# Nanobody mutations against a RelE/ParE family toxin

The target is a type II toxin-antitoxin system RelE/ParE family toxin from Spirochaetales.

Target sequence: MKILWSKDASDDLIEIISFIAERSGKKMARGIYFRIKEKVESVREFPATGRVVPELTSIGITEIHELIEPPWRIFYRIYQNEVRILAVIDGRRNIEEILYRKVIDGKLT

Starting nanobody (both chains are numbered sequentially, without an antibody scheme): EVQLVESGGGLVRAGGSLRLSCAASLRLSEIPLLEMGWFRQDPGKEREFVAAIHWRLGFPSYPDSVKGRFTISKDNARNAVYLQMNNLKPEDTAVYYCAVWHGGDPYRGDAAYWGQGTQVTVSS

Computed backbone of the complex, before any changes:
């Protein structure tokens, strides 16, 4: 399985890591960066391991899976030859509002 | 397309140093989740990850085999990365390839673009 990061998910990760670097220092930010990358890599062999996103199933979307590296939620979609990382969101934020905006904007494909 | 040009390879005695350079032909900041770095390969073997740096975040990564001896750095203005190789050992002898990738695992060789390679030979 190939793992691809969308532009939006890439921007999410950079924003998260840059914020941590500013507030908690580069050593902490680097550690978290690699923790998230390693969590994502773990689905390469078993992509269906992540649960279907409950906030999205309520509106009929069942194709989006998630992984959790606390406090972050990592959203992805499974295609025939690839896993596409779609978003990385701090789980302490309003996840429903954020995800619904991404659906409206066509960013979860 | 990204074109990658390596330089700085050569012959050096064990314990010596070399500095490899790799320049990219276009602005790297326009490629999402860009990482740039180095792999090496002996003939007939798979490429081995040597070093990577995340372009926007500036985070380097190294395998244990080179950690503490090799240092990767970047130059945004020149769209280039550098690999400072110190305390070289005969087992570091290989063709060193510059690479660019996005979102993949550098340890699996998921590069999107590769350079032509530069030979590093470390004599005992």
């Amino acid at each position: 399985m190939k793992i691809l990061w969308s532009k939006d998910a890439s921007d999410d990760l950079i924003e998260i890591i840059s914020f941590i670097a500013e507030r908690s220092g580069k050593k902490m930010a680097r550690g978290i960066y690699f923790r998230i990358k390693e969590k994502v890599e773990s689905v390469r062999e078993f992509p269906a391991t992540g649960r279907v996103v409950p906030e999205l199933t309520s509106i009929g979307i069942t194709e989006i899976h998630e992984l959790i590296e606390p406090p972050w939620r990592i959203f992805y979609r499974i295609y025939q030859n690839e896993v596409r990382i779609l978003a990385v969101i701090d789980g302490r934020r309003n996840i429903e509002e954020i995800l619904y905006r991404k659906v409206i904007d066509g960013k979860l494909t | 397309e990204v074109q990658l040009v390596e330089s700085g390879g050569g012959l050096v005695r064990a314990g010596g140093s070399l500095r490899l350079s790799c320049a990219a032909s276009l602005r790297l900041s326009e490629i999402p989740l860009l990482e740039m770095g180095w792999f090496r390969q002996d003939p007939g073997k798979e490429r081995e990850f040597v070093a990577a740096i995340h372009w926007r975040l500036g985070f380097p990564s190294y395998p244990d085999s080179v950690k503490g001896r090799f240092t990767i750095s970047k130059d945004n203005a020149r769209n280039a990365v550098y690999l400072q190789m110190n305390n070289l050992k005969p087992e570091d002898t290989a063709v060193y390839y510059c690479a660019v990738w996005h979102g993949g695992d550098p340890y699996r060789g998921d590069a999107a673009y590769w350079g032509q390679g530069t030979q590093v030979t470390v004599s005992s």

All structures and binding effects here are computational predictions, not experimental measurements.

## The charged contacts and CDR2

The first design, E35T/R108K, scores below the starting nanobody. In the starting model, CDR1's Glu35 forms a salt bridge with target Lys37, and CDR3's Arg108 forms one with target Glu41 while lying against Arg44. Threonine gives up the negative charge, and lysine keeps the positive one but lacks arginine's broad guanidinium group. With no reliable pose for the variant, either could be responsible.

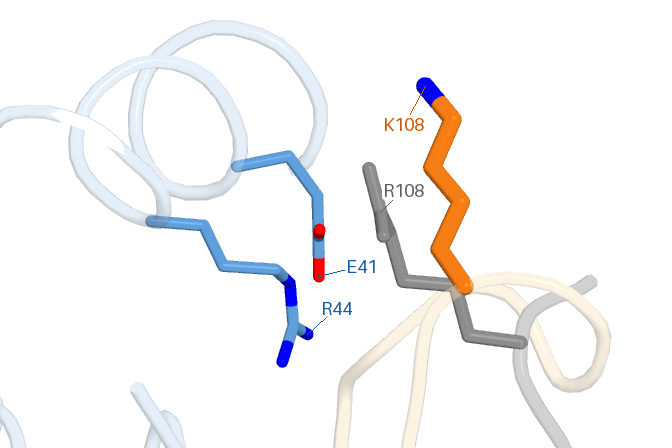
R108K beside target Glu41 and Arg44, with the old side chain in gray, the new one in orange and target residues in blue. Dashes in these pictures mark polar contacts in a single prediction; a bond that most other predictions lack is treated as absent in the text.

With F59L/R108G, the modelled interface deteriorates. The starting Phe59, in CDR2, rests on target Ile17, Ala29, Arg30 and Tyr33. Leucine offers less surface, while glycine removes the side chain that paired with target Glu41. No dependable pose emerges to distinguish these effects.

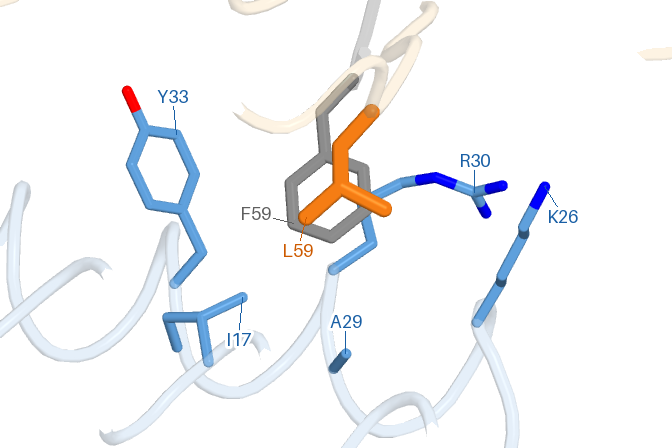
F59L with target Ile17, Lys26, Ala29, Arg30 and Tyr33.

E35T/R56D also scores below the starting design. CDR2's Arg56 pairs with target Asp11 and lies along Ile14, so an aspartate could turn attraction into repulsion, just as Thr35 forfeits the salt bridge to target Lys37. This is only an inference, because the variant's placement is uncertain.

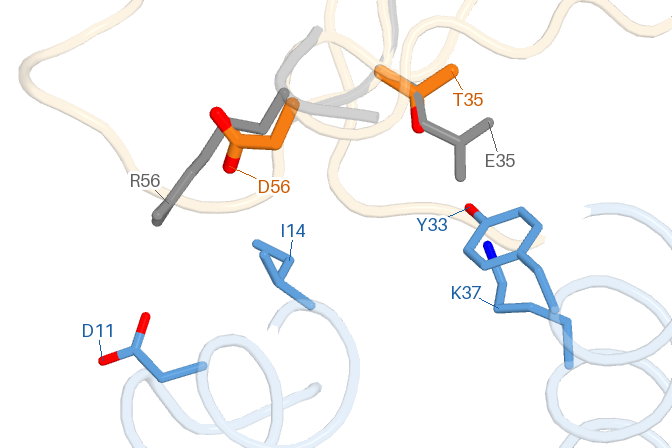
R56D and E35T laid onto the earlier pose, with target Asp11, Ile14, Tyr33 and Lys37.

L57Y/S61R, a pair within CDR2, scores below the start, which remains the incumbent. Binder Leu57 sits among target Ile14, Ile17 and Tyr33, and Ser61 rests against target Phe34. Both replacements are larger and may be hard to accommodate, but the model cannot place the variant with confidence.

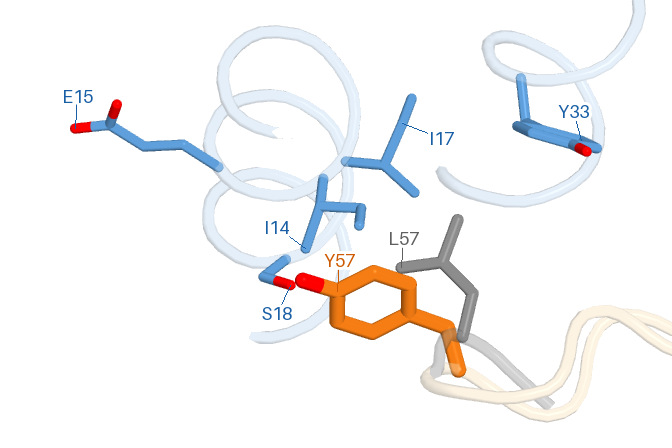
L57Y laid onto the earlier pose, with target Ile14, Glu15, Ile17, Ser18 and Tyr33.

## Around target Ser10, Lys37 and Glu41

The modelled interface improves with H102N/D105T in CDR3, and this design becomes the incumbent. Binder His102 only grazed target Leu4, whereas Asn102 hydrogen-bonds to target Ser10. Binder Asp105 held a negative charge close to target Glu41, and neutral Thr105 makes a hydrogen bond there instead. The binder's Gly104 backbone also bonds to target Lys37. Relief of repulsion is a plausible contributor, though neither mutation is tested alone.

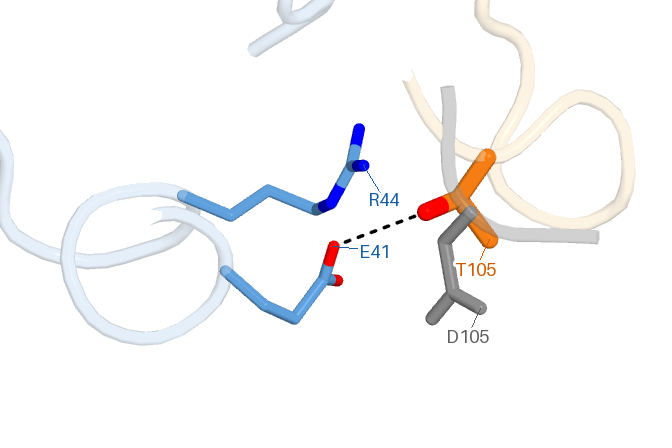
D105T with target Glu41 and Arg44.

L33M, alone in CDR1, scores above the incumbent and is carried forward. Methionine touches the same target residues as leucine: Trp5, Ser10 and Leu13. Nearby, binder Pro32 gains packing on target Ser6 and a backbone hydrogen bond to Ser10. In CDR3, the Thr105 backbone bonds to target Glu41, while Gly104 loses its bond to Lys37. The flexible, unbranched methionine may let the loops settle more comfortably.

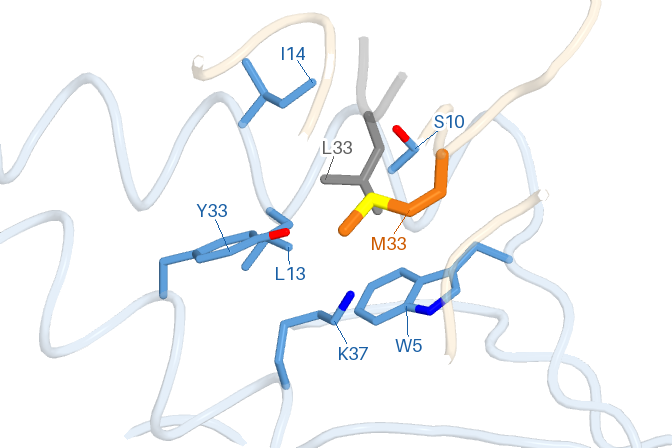
L33M with target Trp5, Ser10, Leu13, Ile14, Tyr33 and Lys37.

E35D/S61Y scores far below the incumbent. Binder Asp35 still pairs with target Lys37, and Tyr61 still meets target Phe34. Binder Pro32 loses its new contacts with target Ser6 and Ser10, although Gly104 regains its bond to Lys37 and Thr105 packs against Glu41. A shorter acid or a bulkier ring might pull CDR1 out of position, but the contacts do not fully explain so large a drop.

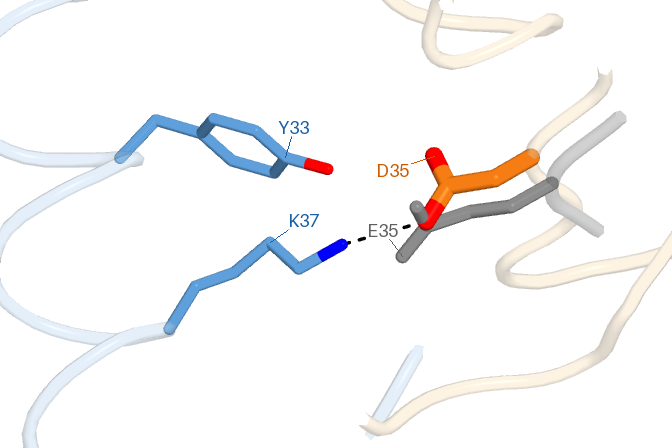
E35D with target Tyr33 and Lys37.

T105G/P106Y leaves the modelled interface about level, and the incumbent stays. Gly105 loses the backbone hydrogen bonds that Thr105 made to target Glu41 and Arg44. Tyr106 merely brushes target Phe34 and Lys37, where proline had no consistent contact. The backbone bond to target Ser10 passes from binder Pro32 to Met33, which stops packing on that serine, and binder Asp110 bonds to the target's Ile3 backbone. These gains and losses may cancel.

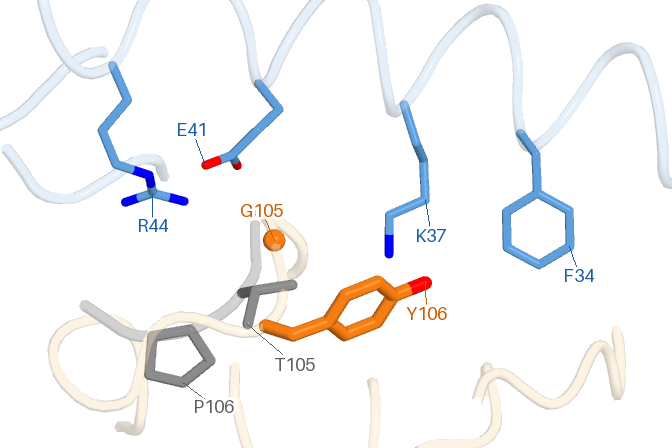
T105G and P106Y with target Phe34, Lys37, Glu41 and Arg44.

## Target Tyr33 and the CDR1 edge

H54N/F59I in CDR2 improves the modelled interface, and both mutations join the incumbent. Binder His54 lay against target Ile14 and Tyr33, while Asn54 keeps the tyrosine contact and adds a hydrogen bond to it. Ile59 retains target Arg30, Tyr33 and Phe34 but gives up phenylalanine's reach to Ile17, Lys26 and Ala29. A well-placed polar group and a compact hydrophobe may matter more here than breadth of contact.

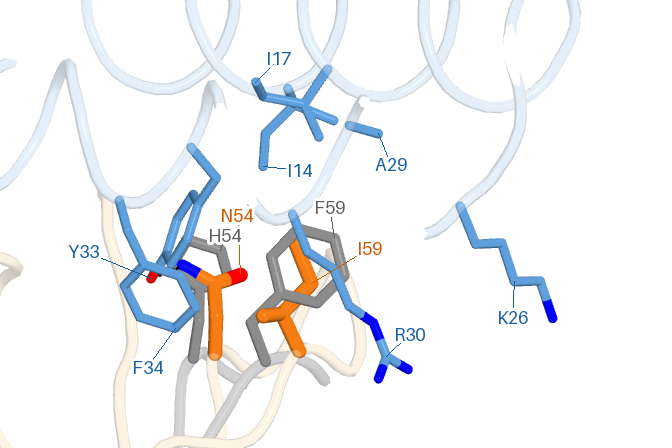
F59I and H54N with target Ile14, Ile17, Lys26, Ala29, Arg30, Tyr33 and Phe34.

Under P32R/N54L, the modelled interface deteriorates sharply. Arg32 forms a salt bridge with target Asp11, but it sits near the like-charged Lys7 and lacks proline's backbone bond to Ser10. Leu54 packs on target Ile14 and Tyr33 but cannot hydrogen-bond through its side chain. The pose shifts, with binder Arg56 losing target Asp11 and Ile14, and Leu57 moving from Tyr33 toward Ser18. The new salt bridge thus appears to displace an existing one.

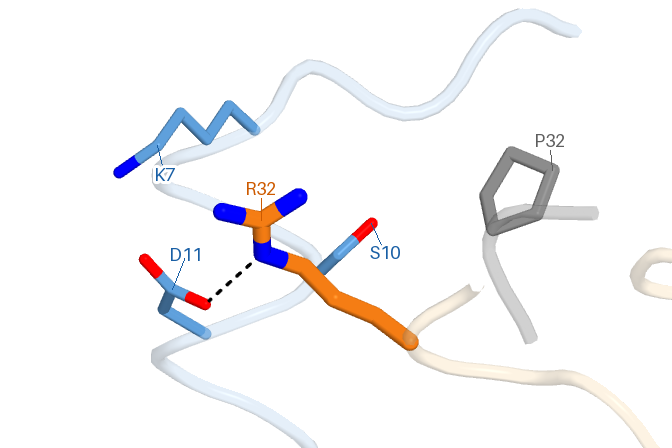
P32R with target Lys7, Ser10 and Asp11, the old binder laid onto the new pose.

P32T/N54V likewise scores far below the incumbent. Of proline's target partners, Thr32 keeps only Lys7, and Val54 touches target Tyr33 without bonding to it. Binder Met33 leaves target Trp5, and Leu57 and Ile59 both leave Tyr33, despite a few gains elsewhere. This design and the previous one both remove the rigid proline and the asparagine's hydrogen bond, so either loss could underlie their results.

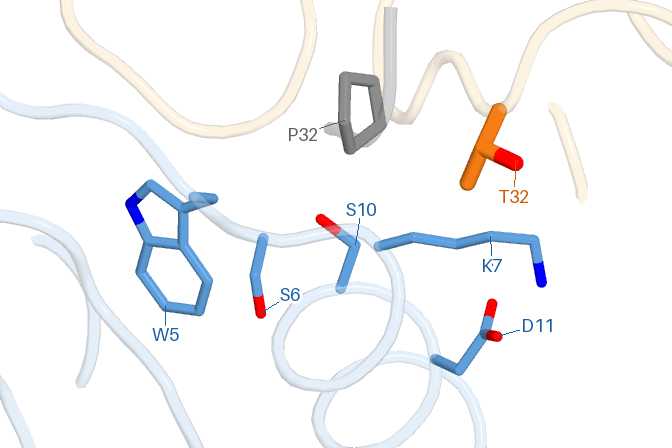
P32T with target Trp5, Ser6, Lys7, Ser10 and Asp11.

## CDR3 and the target's N-terminal strand

G104N/D110P in CDR3 falls far below the incumbent. Where glycine only skimmed the target, Asn104 packs against Ile3, Lys37 and Val40 and hydrogen-bonds to Trp5 and the Lys37 backbone. Pro110 abandons aspartate's contact with target Lys2 and its salt bridge to Arg44. Binder Pro32, Asn102 and Thr105 lose contacts with target Ser6, Trp5 and Glu41, respectively. Replacing a glycine and introducing a proline both restrict the backbone, which may distort the loop.

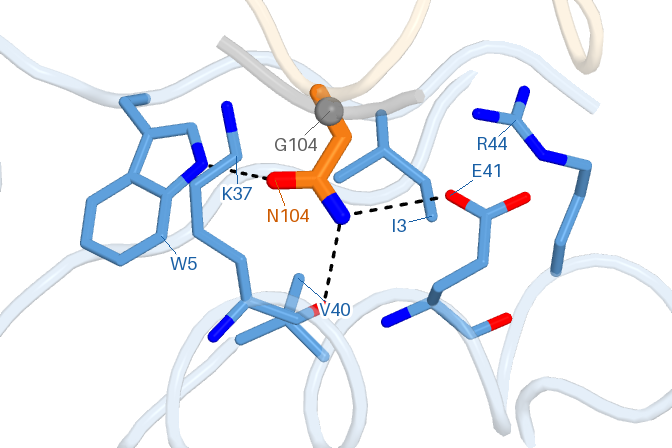
G104N with target Ile3, Trp5, Lys37, Val40, Glu41 and Arg44.

P60T/D110I scores above the incumbent and replaces it. In CDR2, Pro60 had only glancing contact with target Arg30 and Phe34, whereas Thr60 makes a backbone hydrogen bond to Arg30. Ile110 stays against target Lys2, presumably along its hydrocarbon stem, and binder Ala111 joins it. The salt bridge to target Arg44 disappears here too, so it seems dispensable in this setting and is unlikely to explain the previous result by itself.

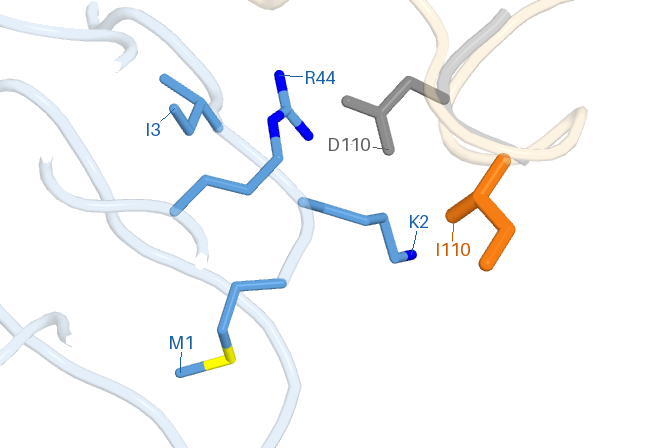
D110I with target Met1, Lys2, Ile3 and Arg44.

## The target's helical face

The modelled interface deteriorates substantially with L57Y/S61E. Tyr57 hydrogen-bonds to the target backbone at Ser10 and Ile14 and reaches Leu13, but loses leucine's contact with Ile17. Glu61 remains against target Phe34, placing a charge beside a nonpolar ring. Although binder Arg56 gains a bond to target Ser10, CDR3 loosens: Asn102 leaves target Trp5, and Thr105 and Tyr107 lose contacts with Arg44. Extra bulk in CDR2 may be paid for across the interface.

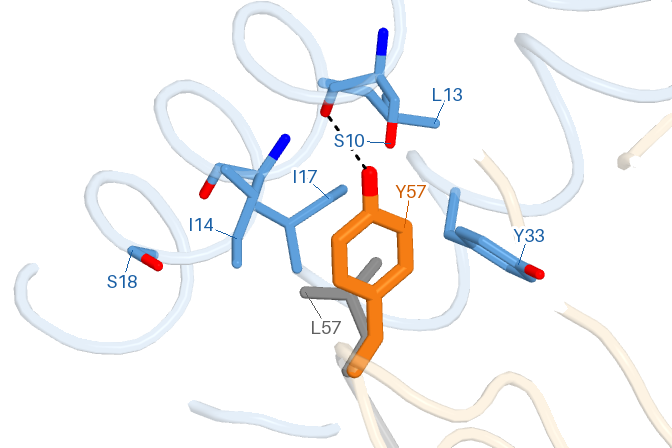
L57Y with target Ser10, Leu13, Ile14, Ile17, Ser18 and Tyr33.

R56Y/G103Y scores far below the incumbent. Tyrosine cannot reproduce Arg56's salt bridge to target Asp11. It also puts a large ring at CDR3's Gly103, whose backbone comes close enough to bond with target Lys37. Lost charge pairing and crowding are both plausible, but there is no trustworthy pose to confirm them.

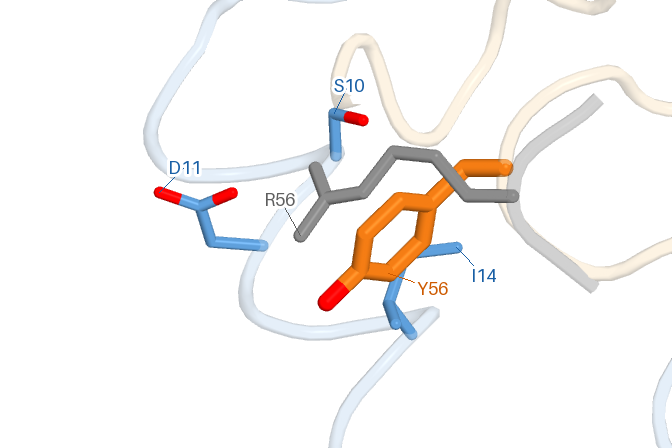
R56Y laid onto the earlier pose, with target Ser10, Asp11 and Ile14.

With M33L/E35M in CDR1, the modelled interface deteriorates severely. Leu33 undoes the earlier gain beside target Trp5, Ser10 and Leu13. Met35 removes a carboxylate that, in the incumbent, both pairs with target Lys37 and hydrogen-bonds to Tyr33. The variant has no well-defined pose, but earlier designs found one with Leu33, which casts more suspicion on the missing glutamate.

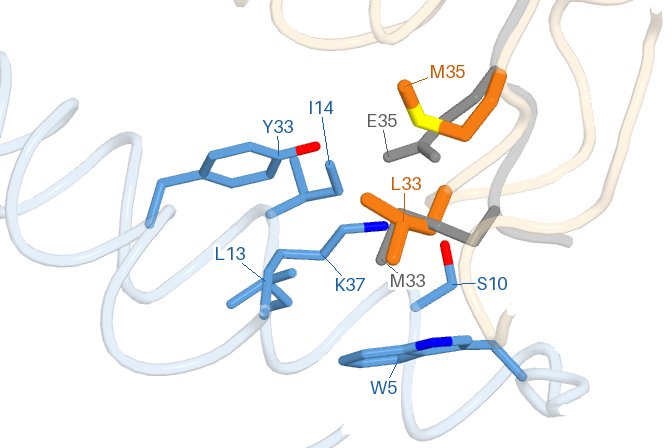
M33L and E35M laid onto the earlier pose, with target Trp5, Ser10, Leu13, Ile14, Tyr33 and Lys37.

The single mutation I59P scores below the incumbent. Proline keeps contact with target Tyr33 and Phe34 but loses Arg30, while binder Leu57 picks up target Leu13. Its short ring probably covers this patch less well than isoleucine, and it may also constrain CDR2.

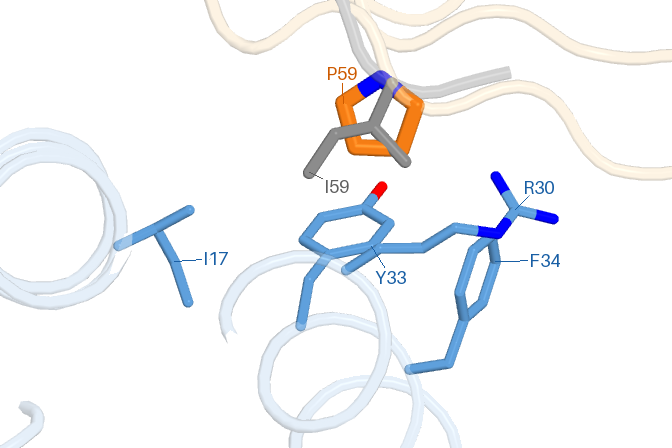
I59P with target Ile17, Arg30, Tyr33 and Phe34.

I59F/G103S scores far below the incumbent. The restored phenylalanine adds target Ile17 and Ala29 to isoleucine's contacts. Ser103, however, loses glycine's backbone bond to target Lys37 and is only loosely in touch with the target. Binder Pro32 and Thr105 lose their bonds to target Ser10 and Arg44, and Ile110 leaves Lys2. Earlier incumbents accommodated Phe59, so a side chain at position 103 is the likelier problem, though it is not isolated.

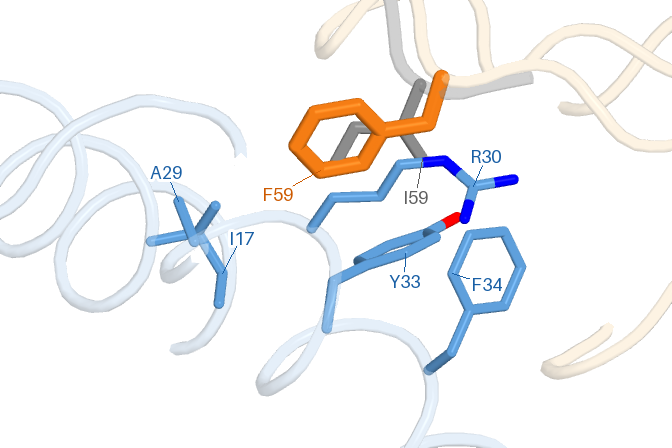
I59F with target Ile17, Ala29, Arg30, Tyr33 and Phe34.

## The whole interface

The best design carries L33M/H54N/F59I/P60T/H102N/D105T/D110I. It scores far above the starting nanobody, and its interface is predicted with confidence.

Final sequence: EVQLVESGGGLVRAGGSLRLSCAASLRLSEIPMLEMGWFRQDPGKEREFVAAINWRLGITSYPDSVKGRFTISKDNARNAVYLQMNNLKPEDTAVYYCAVWNGGTPYRGIAAYWGQGTQVTVSS

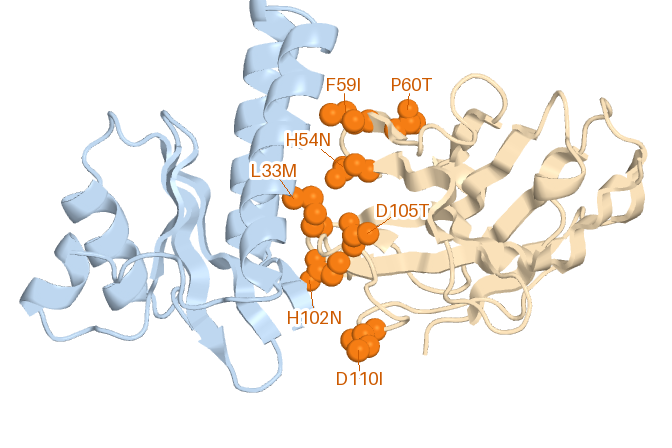
The final complex, with the target in pale blue, the binder in pale orange and side chains that differ from the start as orange spheres.

The predictions favor moderate-sized nonpolar side chains across the target's hydrophobic surface. Binder Met33 covers target Trp5 and Leu13, Leu57 covers Ile14, Ile17 and Tyr33, and Ile59 covers Arg30, Tyr33 and Phe34. At the edges, binder Pro32 sits against target Ser6 and Lys7, and Ile110 and Ala111 lie against Lys2.

They also favor specific polar partners: binder Glu35 for target Lys37 and Tyr33, Arg56 for Asp11, and Asn54 for Tyr33. Binder Asn102 ends up packing on target Leu4 and Trp5 and bonding to the Trp5 backbone. The binder's own backbone supplies hydrogen bonds from Thr60 to target Arg30, from Gly103 to Lys37, and from neutral Thr105 to Glu41 and Arg44.

The predictions argue against an acid facing target Glu41, proline at binder position 59, a larger residue at 57 or 61, and replacing binder Pro32, Glu35, Arg56, Gly103 or Gly104. Both designs that change Arg108 also score lower, although it is not among the final design's main contacts. Only L33M and I59P are tested alone, so the other preferences are inferred from pairs. Throughout, the models favor keeping all three loops seated over adding contacts at any one position.